Q: What is the target?

A: MraZ, a transcriptional regulator from the Patescibacteria group, or possibly one domain of it. Its site spans helices, strands and loops, mixing hydrophobic side chains with charged ones, many acidic.

Q: Here is the target sequence: MFLGTYCPNLIGKGRIALPKKIREQLVSNKIVLTVGFEKCIFGFDEKDWEEIVKPELSRPFFSDAEGRDLRRKMCMEAMVIKLGAQGRIVIPEAMMEYAGIKDKLTLIGAGDHFEIWENSRWVEYKKKIEKENI

And the starting binder, a 69-residue helical miniprotein: GELTVAERRSSLAYQARFYRWVGEKYTVAEAWNRFFQFLRDRGITSIEEYEAAYREFELELMDEFEREQ

Co-folded model of the target and the binder:
């Protein structure tokens, strides 16, 4: 269970140490990073990711339902990332560009996954959902 | 003043209780497959709509959590 809000330091091109509270919840030595919904990055334990995508890989193919395309898009953009010493990871440059991250990021726990946001984009997102009163 | 629903639901204490309750009801895969079904039921296919849809889905789960206490 991933919880909390963190601002880990960005060290060089896409390098961060995962917060201790996030790292402690991982059972694999690998994570999966993929595109998030609102131009952020989703992170999963590799074990959980495999279970999420399994049913999609087994489905007969006929087309059509564009809802199935979400899982395929997430798989097509997914990258398996090894954890380094002290939970260090390198975020792929393409994902950094997708999320608009240059110097400050915010990492949040979202229960069954974690998310990496450009810092100002995260602040604006929180204001938006408060205004929508949802 | 009083905390709004959104402010109360964003607290670390609330989120810890909520996500624990979700993990007791669903595996990670089951929770995600429920969201995929939520998208299909509503015909939502554009990535630009997924964040709002995920937010709505999560709010429905929070409503259920609060009813179960």
């Amino acid at each position: 269970m991933f919880l909390g809000t963190y601002c880990p330091n960005l060290i060089g091109k896409g390098r961060i140490a995962l917060p201790k509270k996030i790292r402690e919840q991982l059972v694999s030595n690998k994570i999966v990073l993929t595109v998030g919904f609102e131009k952020c990055i989703f992170g999963f334990d590799e074990k959980d990711w495999e279970e999420i995508v399994k049913p999609e890989l087994s489905r007969p193919f006929f087309s059509d339902a564009e809802g199935r395309d979400l899982r395929r898009k997430m798989c097509m953009e997914a990258m398996v990332i090894k954890l380094g010493a002290q939970g260090r990871i390198v975020i792929p440059e393409a994902m950094m560009e997708y999320a608009g991250i240059k110097d400050k990021l915010t990492l949040i726990g979202a229960g069954d996954h974690f998310e990496i946001w450009e810092n100002s984009r995260w602040v604006e997102y929180k204001k938006k959902i408060e205004k929508e009163n949802i | 003043g009083e905390l709004t629903v959104a402010e109360r639901r964003s607290s670390l204490a609330y989120q810890a209780r909520f996500y624990r309750w979700v993990g007791e009801k669903y595996t990670v895969a089951e929770a995600w497959n429920r969201f995929f079904q939520f998208l299909r039921d509503r015909g939502i296919t554009s990535i630009e709509e997924y964040e709002a849809a995920y937010r709505e889905f999560e709010l429905e789960l929070m409503d259920e959590f609060e009813r179960e206490q």

How do they meet?

A: Mainly through the binder's second, third and fourth helices. All structures and binding effects here are computed, not measured. Each step mutates the parent sequence, meaning the best binder so far.

Q: What comes of asparagine in place of Thr45, leucine in place of Tyr54 and glycine in place of Arg55?

A: The variant scores far below the parent sequence. Loop residue Thr45 originally rests on target Glu66, while in helix 4 Tyr54 meets target Phe37 and Arg55 grazes the surface. Losing an aromatic contact may matter, but no reliable complex emerges to confirm it.

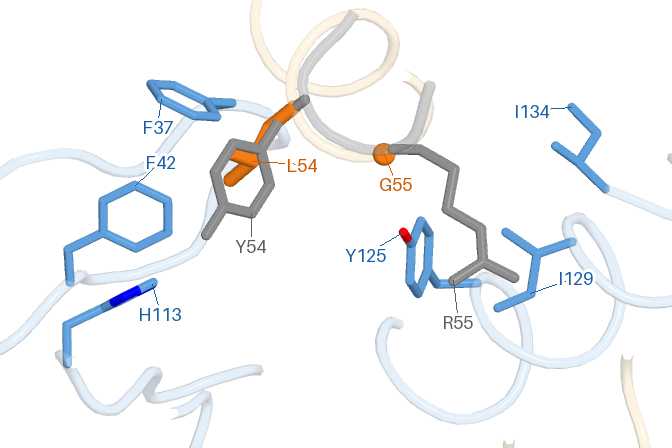
Leucine in place of Tyr54 and glycine in place of Arg55, overlaid on the parent's pose, with old side chains gray, new ones orange and target residues, including Phe37 and Tyr125, blue. These views use one predicted model apiece and draw its polar contacts as dashes; the text counts only contacts that most of the models share.

Q: And phenylalanine in place of Ala16, glutamate in place of Tyr19 and tryptophan in place of Glu51?

A: The modelled interaction gets weaker, and the binder's placement is uncertain. Ala16 has little contact to lose, but Tyr19 covers target Leu3, Ala110 and Gly111, and Glu51 hydrogen-bonds to target Tyr125. Charge on that nonpolar patch or bulk at position 51 could be responsible.

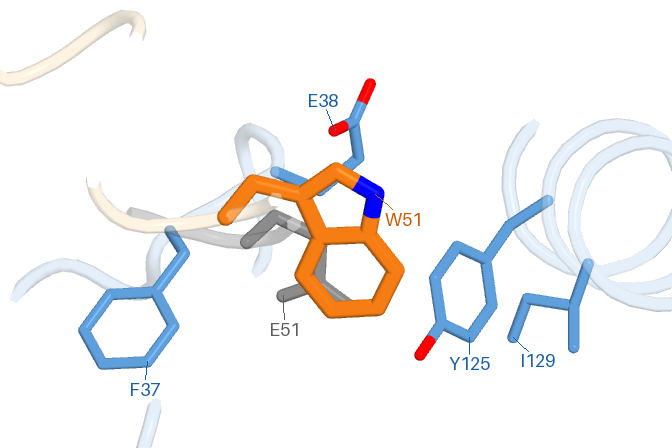
Tryptophan in place of Glu51, near target Phe37, Glu38 and Tyr125.

Q: What about valine in place of Gln15, lysine in place of Arg20 and proline in place of Arg55?

A: This scores far lower, with no dependable binding geometry. In the parent's helix 2, Gln15 brushes target Leu3 and Arg20 lies against target Met1. Proline may disrupt helix 4, though its effect is not isolated.

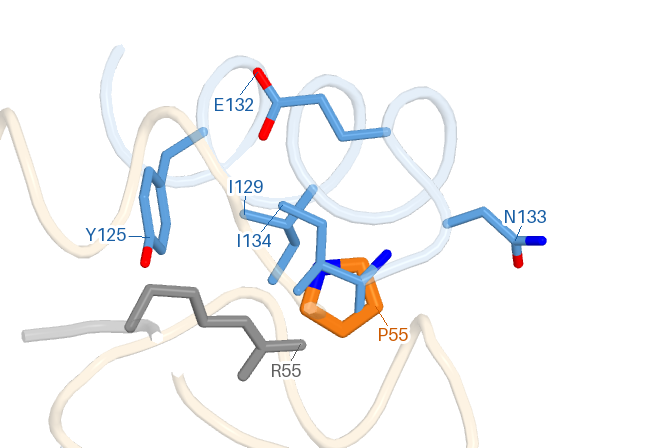
Proline in place of Arg55, overlaid on the parent's pose near target Tyr125 and Ile129.

Q: How does tryptophan in place of Phe36 fare?

A: The modelled interaction gets much weaker. Phe36, on helix 3, nestles among target Ile52, Leu70 and Arg71. The variant cannot be placed reliably, perhaps because the larger ring does not fit.

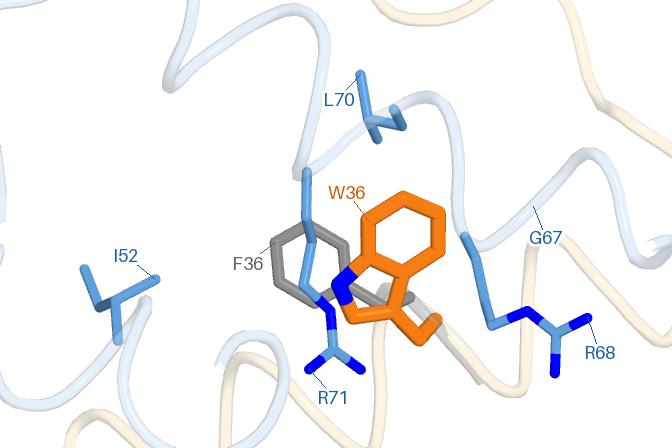
Tryptophan in place of Phe36, overlaid on the parent's pose near target Ile52, Leu70 and Arg71.

Q: And histidine in place of Tyr19, glutamine in place of Tyr50 and isoleucine in place of Leu59?

A: Together they score far below the parent sequence, leaving the docking unresolved. Tyr19 normally covers its nonpolar patch, Tyr50 meets target Phe37 and Leu70, and Leu59 has no lasting contact. Smaller polar replacements for both tyrosines plausibly cost hydrophobic packing.

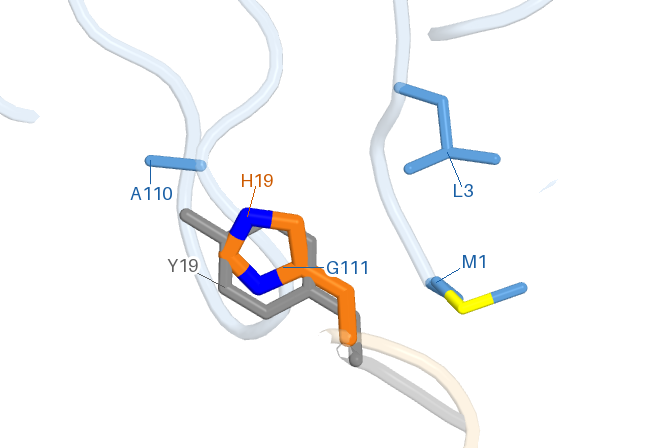
Histidine in place of Tyr19, overlaid on the parent's pose near target Leu3, Ala110 and Gly111.

Q: What does glycine in place of Glu51 do?

A: The modelled interaction gets much stronger, and this becomes the parent sequence. Glu51, on helix 4, presses against target Phe37, Glu38 and Tyr125; glycine only skims the first two and forfeits the hydrogen bond. Removing a negative charge beside target Glu38 may outweigh that loss. Binder Phe36 also gains target Phe61 and Phe62.

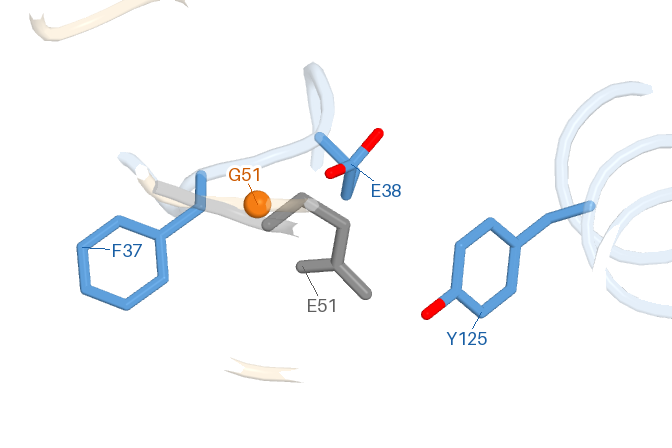
Glycine in place of Glu51, near target Phe37, Glu38 and Tyr125.

Q: And asparagine in place of Val28?

A: It scores far below the new parent sequence. Val28, on helix 3, sits against target Asp48, Ile52 and Asp112. Asparagine hydrogen-bonds to that Asp48 but loses Ile52, suggesting the hydrophobic contact is worth more.

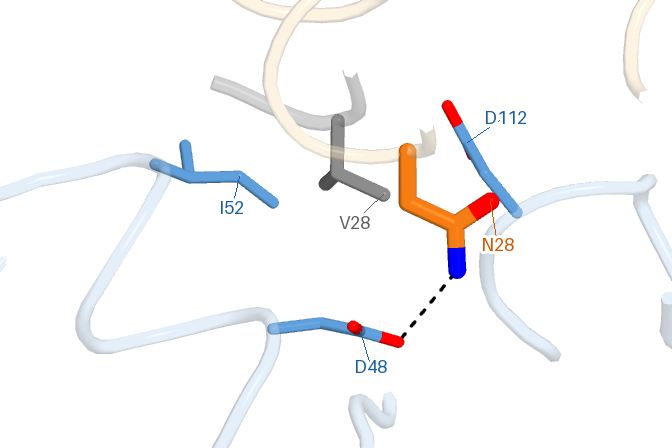
Asparagine in place of Val28, near target Asp48, Ile52 and Asp112.

Q: What about tryptophan in place of Gln15?

A: The modelled interaction weakens. Either side chain merely brushes target Leu3, so the ring adds little. Elsewhere, binder Ala16 gains that leucine and binder Ala6 loses target Glu130, which offers no clear explanation.

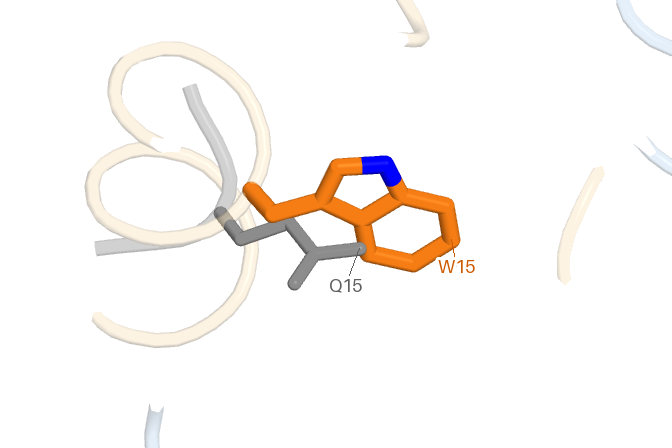
Tryptophan in place of Gln15, with no target residue close enough to draw.

Q: And methionine in place of Leu12, threonine in place of Ile47 and alanine in place of Arg55?

A: That combination scores far lower. Met12 reaches target Gly4 and Thr47 reaches target Lys73, both closer than before, but Ala55 gives up arginine's packing against target Ile129. That loss may contribute, though the step cannot separate the mutations.

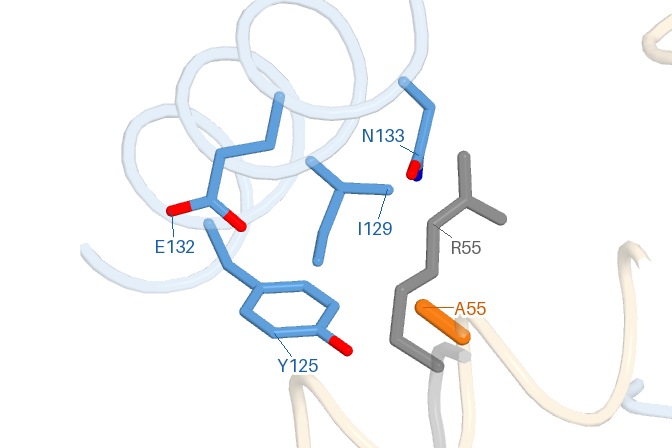
Alanine in place of Arg55, near target Tyr125, Ile129 and Glu132.

Q: How about glutamate in place of Ala16?

A: It scores above the parent sequence and is carried forward. Alanine hardly reaches target Met1 and Leu3 from helix 2, whereas glutamate lies against the leucine, probably through its longer carbon chain. Binder Trp32 also picks up target Met74.

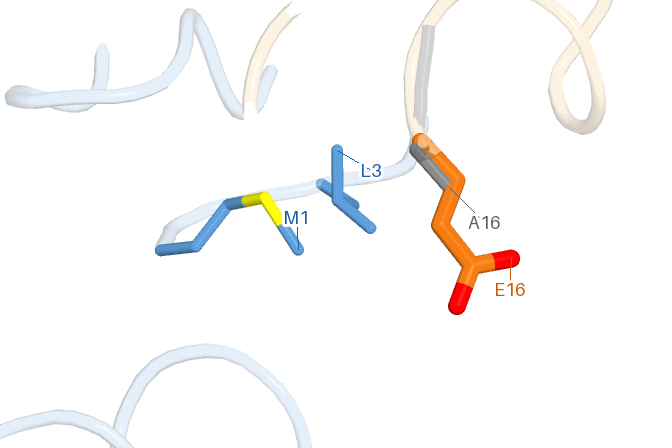
Glutamate in place of Ala16, near target Met1 and Leu3.

Q: What follows from histidine in place of Asn33, valine in place of Phe35 and methionine in place of Gln37?

A: A much weaker modelled interaction, without a trustworthy arrangement. Among these helix 3 residues, Asn33 and Gln37 only graze the target, while Phe35 leans on target Phe37 and Leu70. Losing its ring is the likeliest cause.

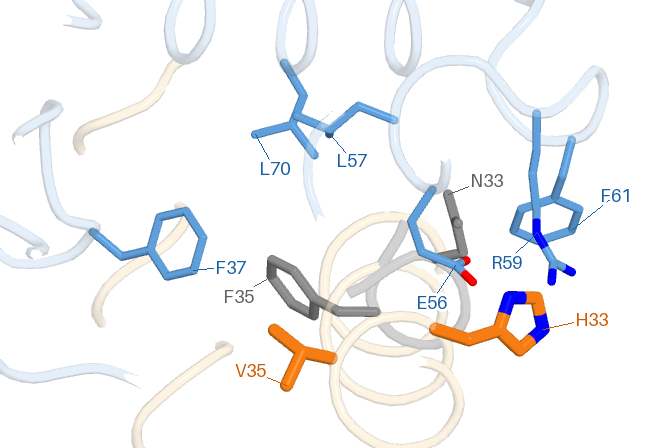
Histidine in place of Asn33 and valine in place of Phe35, near target Phe37, Phe61 and Leu70.

Q: And methionine in place of Tyr50?

A: It scores about level with the parent sequence, which stays. Methionine keeps tyrosine's contacts with target Phe37 and Leu70, so hydrophobic bulk seems sufficient at this spot on helix 4.

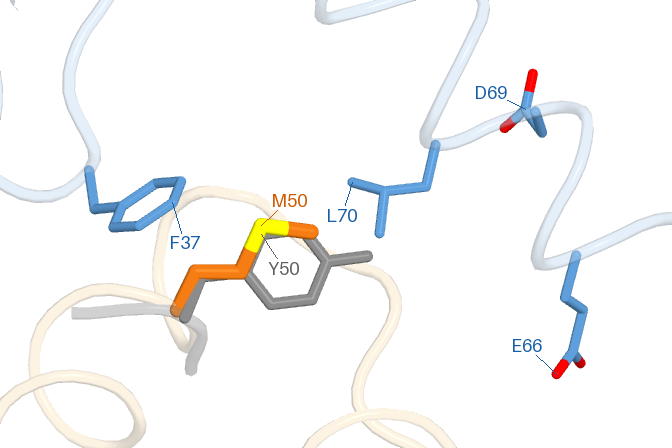
Methionine in place of Tyr50, near target Phe37 and Leu70.

Q: What does isoleucine in place of Tyr19 do?

A: The modelled interaction gets weaker. Isoleucine retains target Met1, Ala110 and Gly111 and adds Leu3, so local contacts do not explain it. A flat ring may suit this patch better, or distant shifts may matter, such as binder Phe36 losing target Leu70.

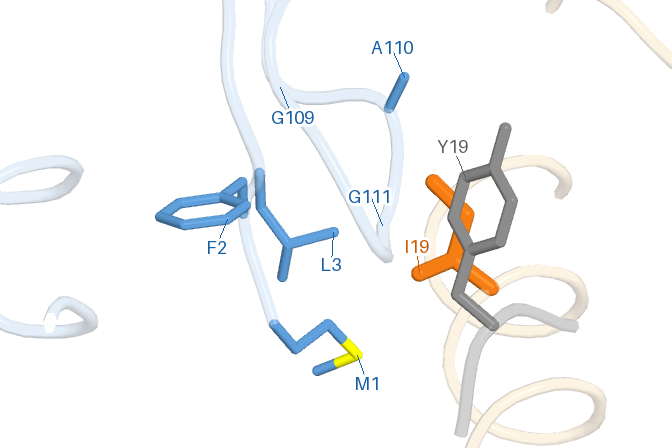
Isoleucine in place of Tyr19, near target Met1, Leu3, Ala110 and Gly111.

Q: And lysine in place of Ala31, histidine in place of Asn33 and asparagine in place of Leu59?

A: The variant scores above the parent sequence and replaces it. Where Ala31 scarcely reaches target Asp112 from helix 3, lysine forms a salt bridge with it. Positions 33 and 59 remain peripheral, while binder Arg40 pairs with target Glu56. Charge pairing is a plausible reason, but no mutation is tested alone.

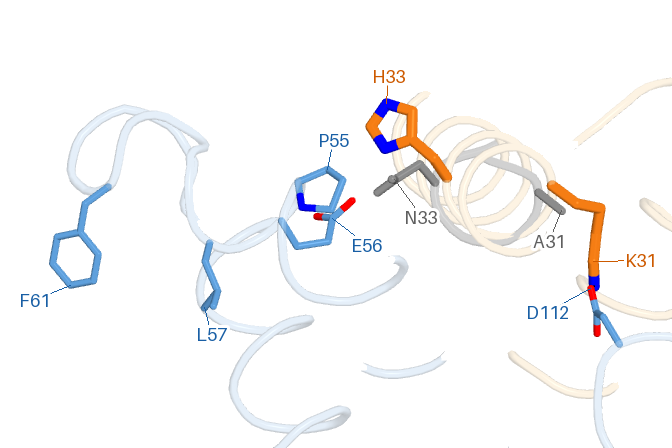
Histidine in place of Asn33 and lysine in place of Ala31, near target Pro55, Glu56 and Asp112.

Q: How does asparagine in place of Val28 fare in this background?

A: Again the modelled interaction gets much weaker. The hydrogen bond to target Asp48 returns and the contact with target Ile52 disappears, supporting the earlier inference.

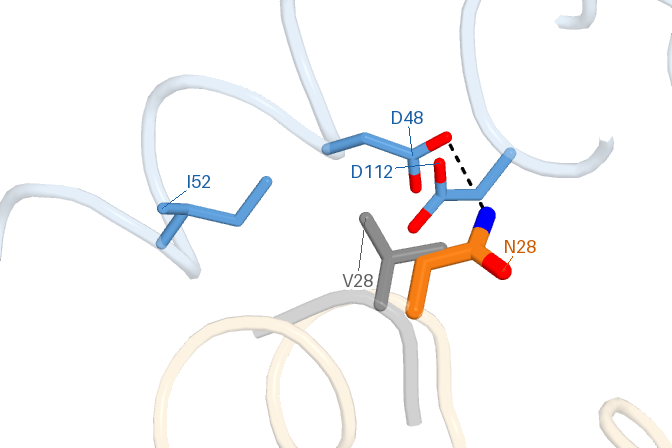
Asparagine in place of Val28, beside target Asp48, Ile52 and Asp112.

Q: What about lysine in place of Glu16, glutamate in place of Lys31 and phenylalanine in place of Trp32?

A: This scores far below the parent sequence and yields no convincing complex. Beforehand, Glu16 touches target Leu3, Trp32 sits among target Phe37, Phe44, Ile52 and His113, and both Lys31 and Trp32 bond to target Asp112. Glutamate could repel that aspartate, and phenylalanine cannot donate tryptophan's hydrogen bond, but their shares are unknown.

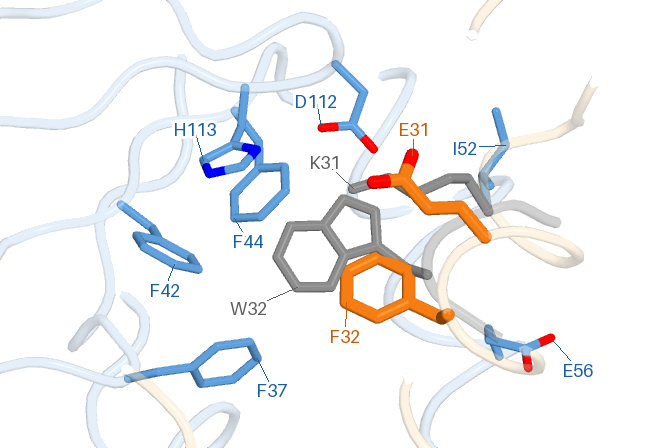
Phenylalanine in place of Trp32 and glutamate in place of Lys31, near target Phe37, Ile52 and Asp112.

Q: Which design comes out best overall?

A: The one carrying Glu16, Lys31, His33, Gly51 and Asn59. It scores far above the start, with a confidently predicted interface.

Its sequence is: GELTVAERRSSLAYQERFYRWVGEKYTVAEKWHRFFQFLRDRGITSIEEYGAAYREFENELMDEFEREQ

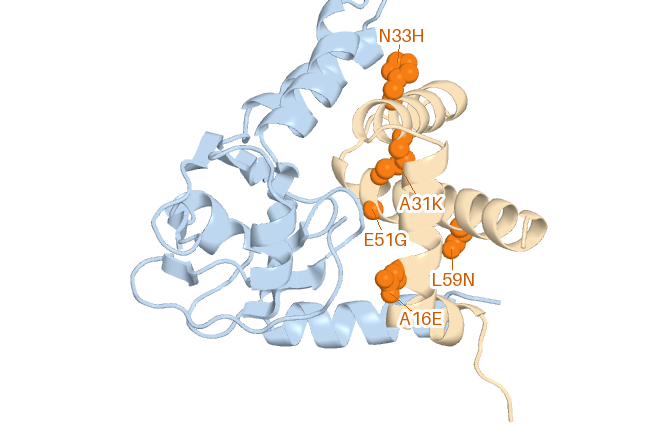
The whole final complex, with the target pale blue, the binder pale orange and side chains that differ from the start as orange spheres.

Q: So what does this target want from a binder?

A: The predictions favor a hydrophobic face on helix 3: Val28 against target Ile52, Trp32 packing while hydrogen-bonding to target Asp112, Phe35 against target Phe37, and Phe36 against target Leu70. Alongside, they favor tyrosine over isoleucine at binder position 19, glutamate's reach at 16, and tyrosine or methionine at 50. Glycine is strongly preferred to glutamate at 51, and the binder's positive Lys31, Arg40 and Arg55 pair with target acids, though their separate contributions are untested.

They disfavor polar asparagine at 28 and bulky tryptophan at 15 or 36. Combined mutations also suggest caution about shrinking the interface aromatics, replacing Arg55 or putting an acid opposite target Asp112.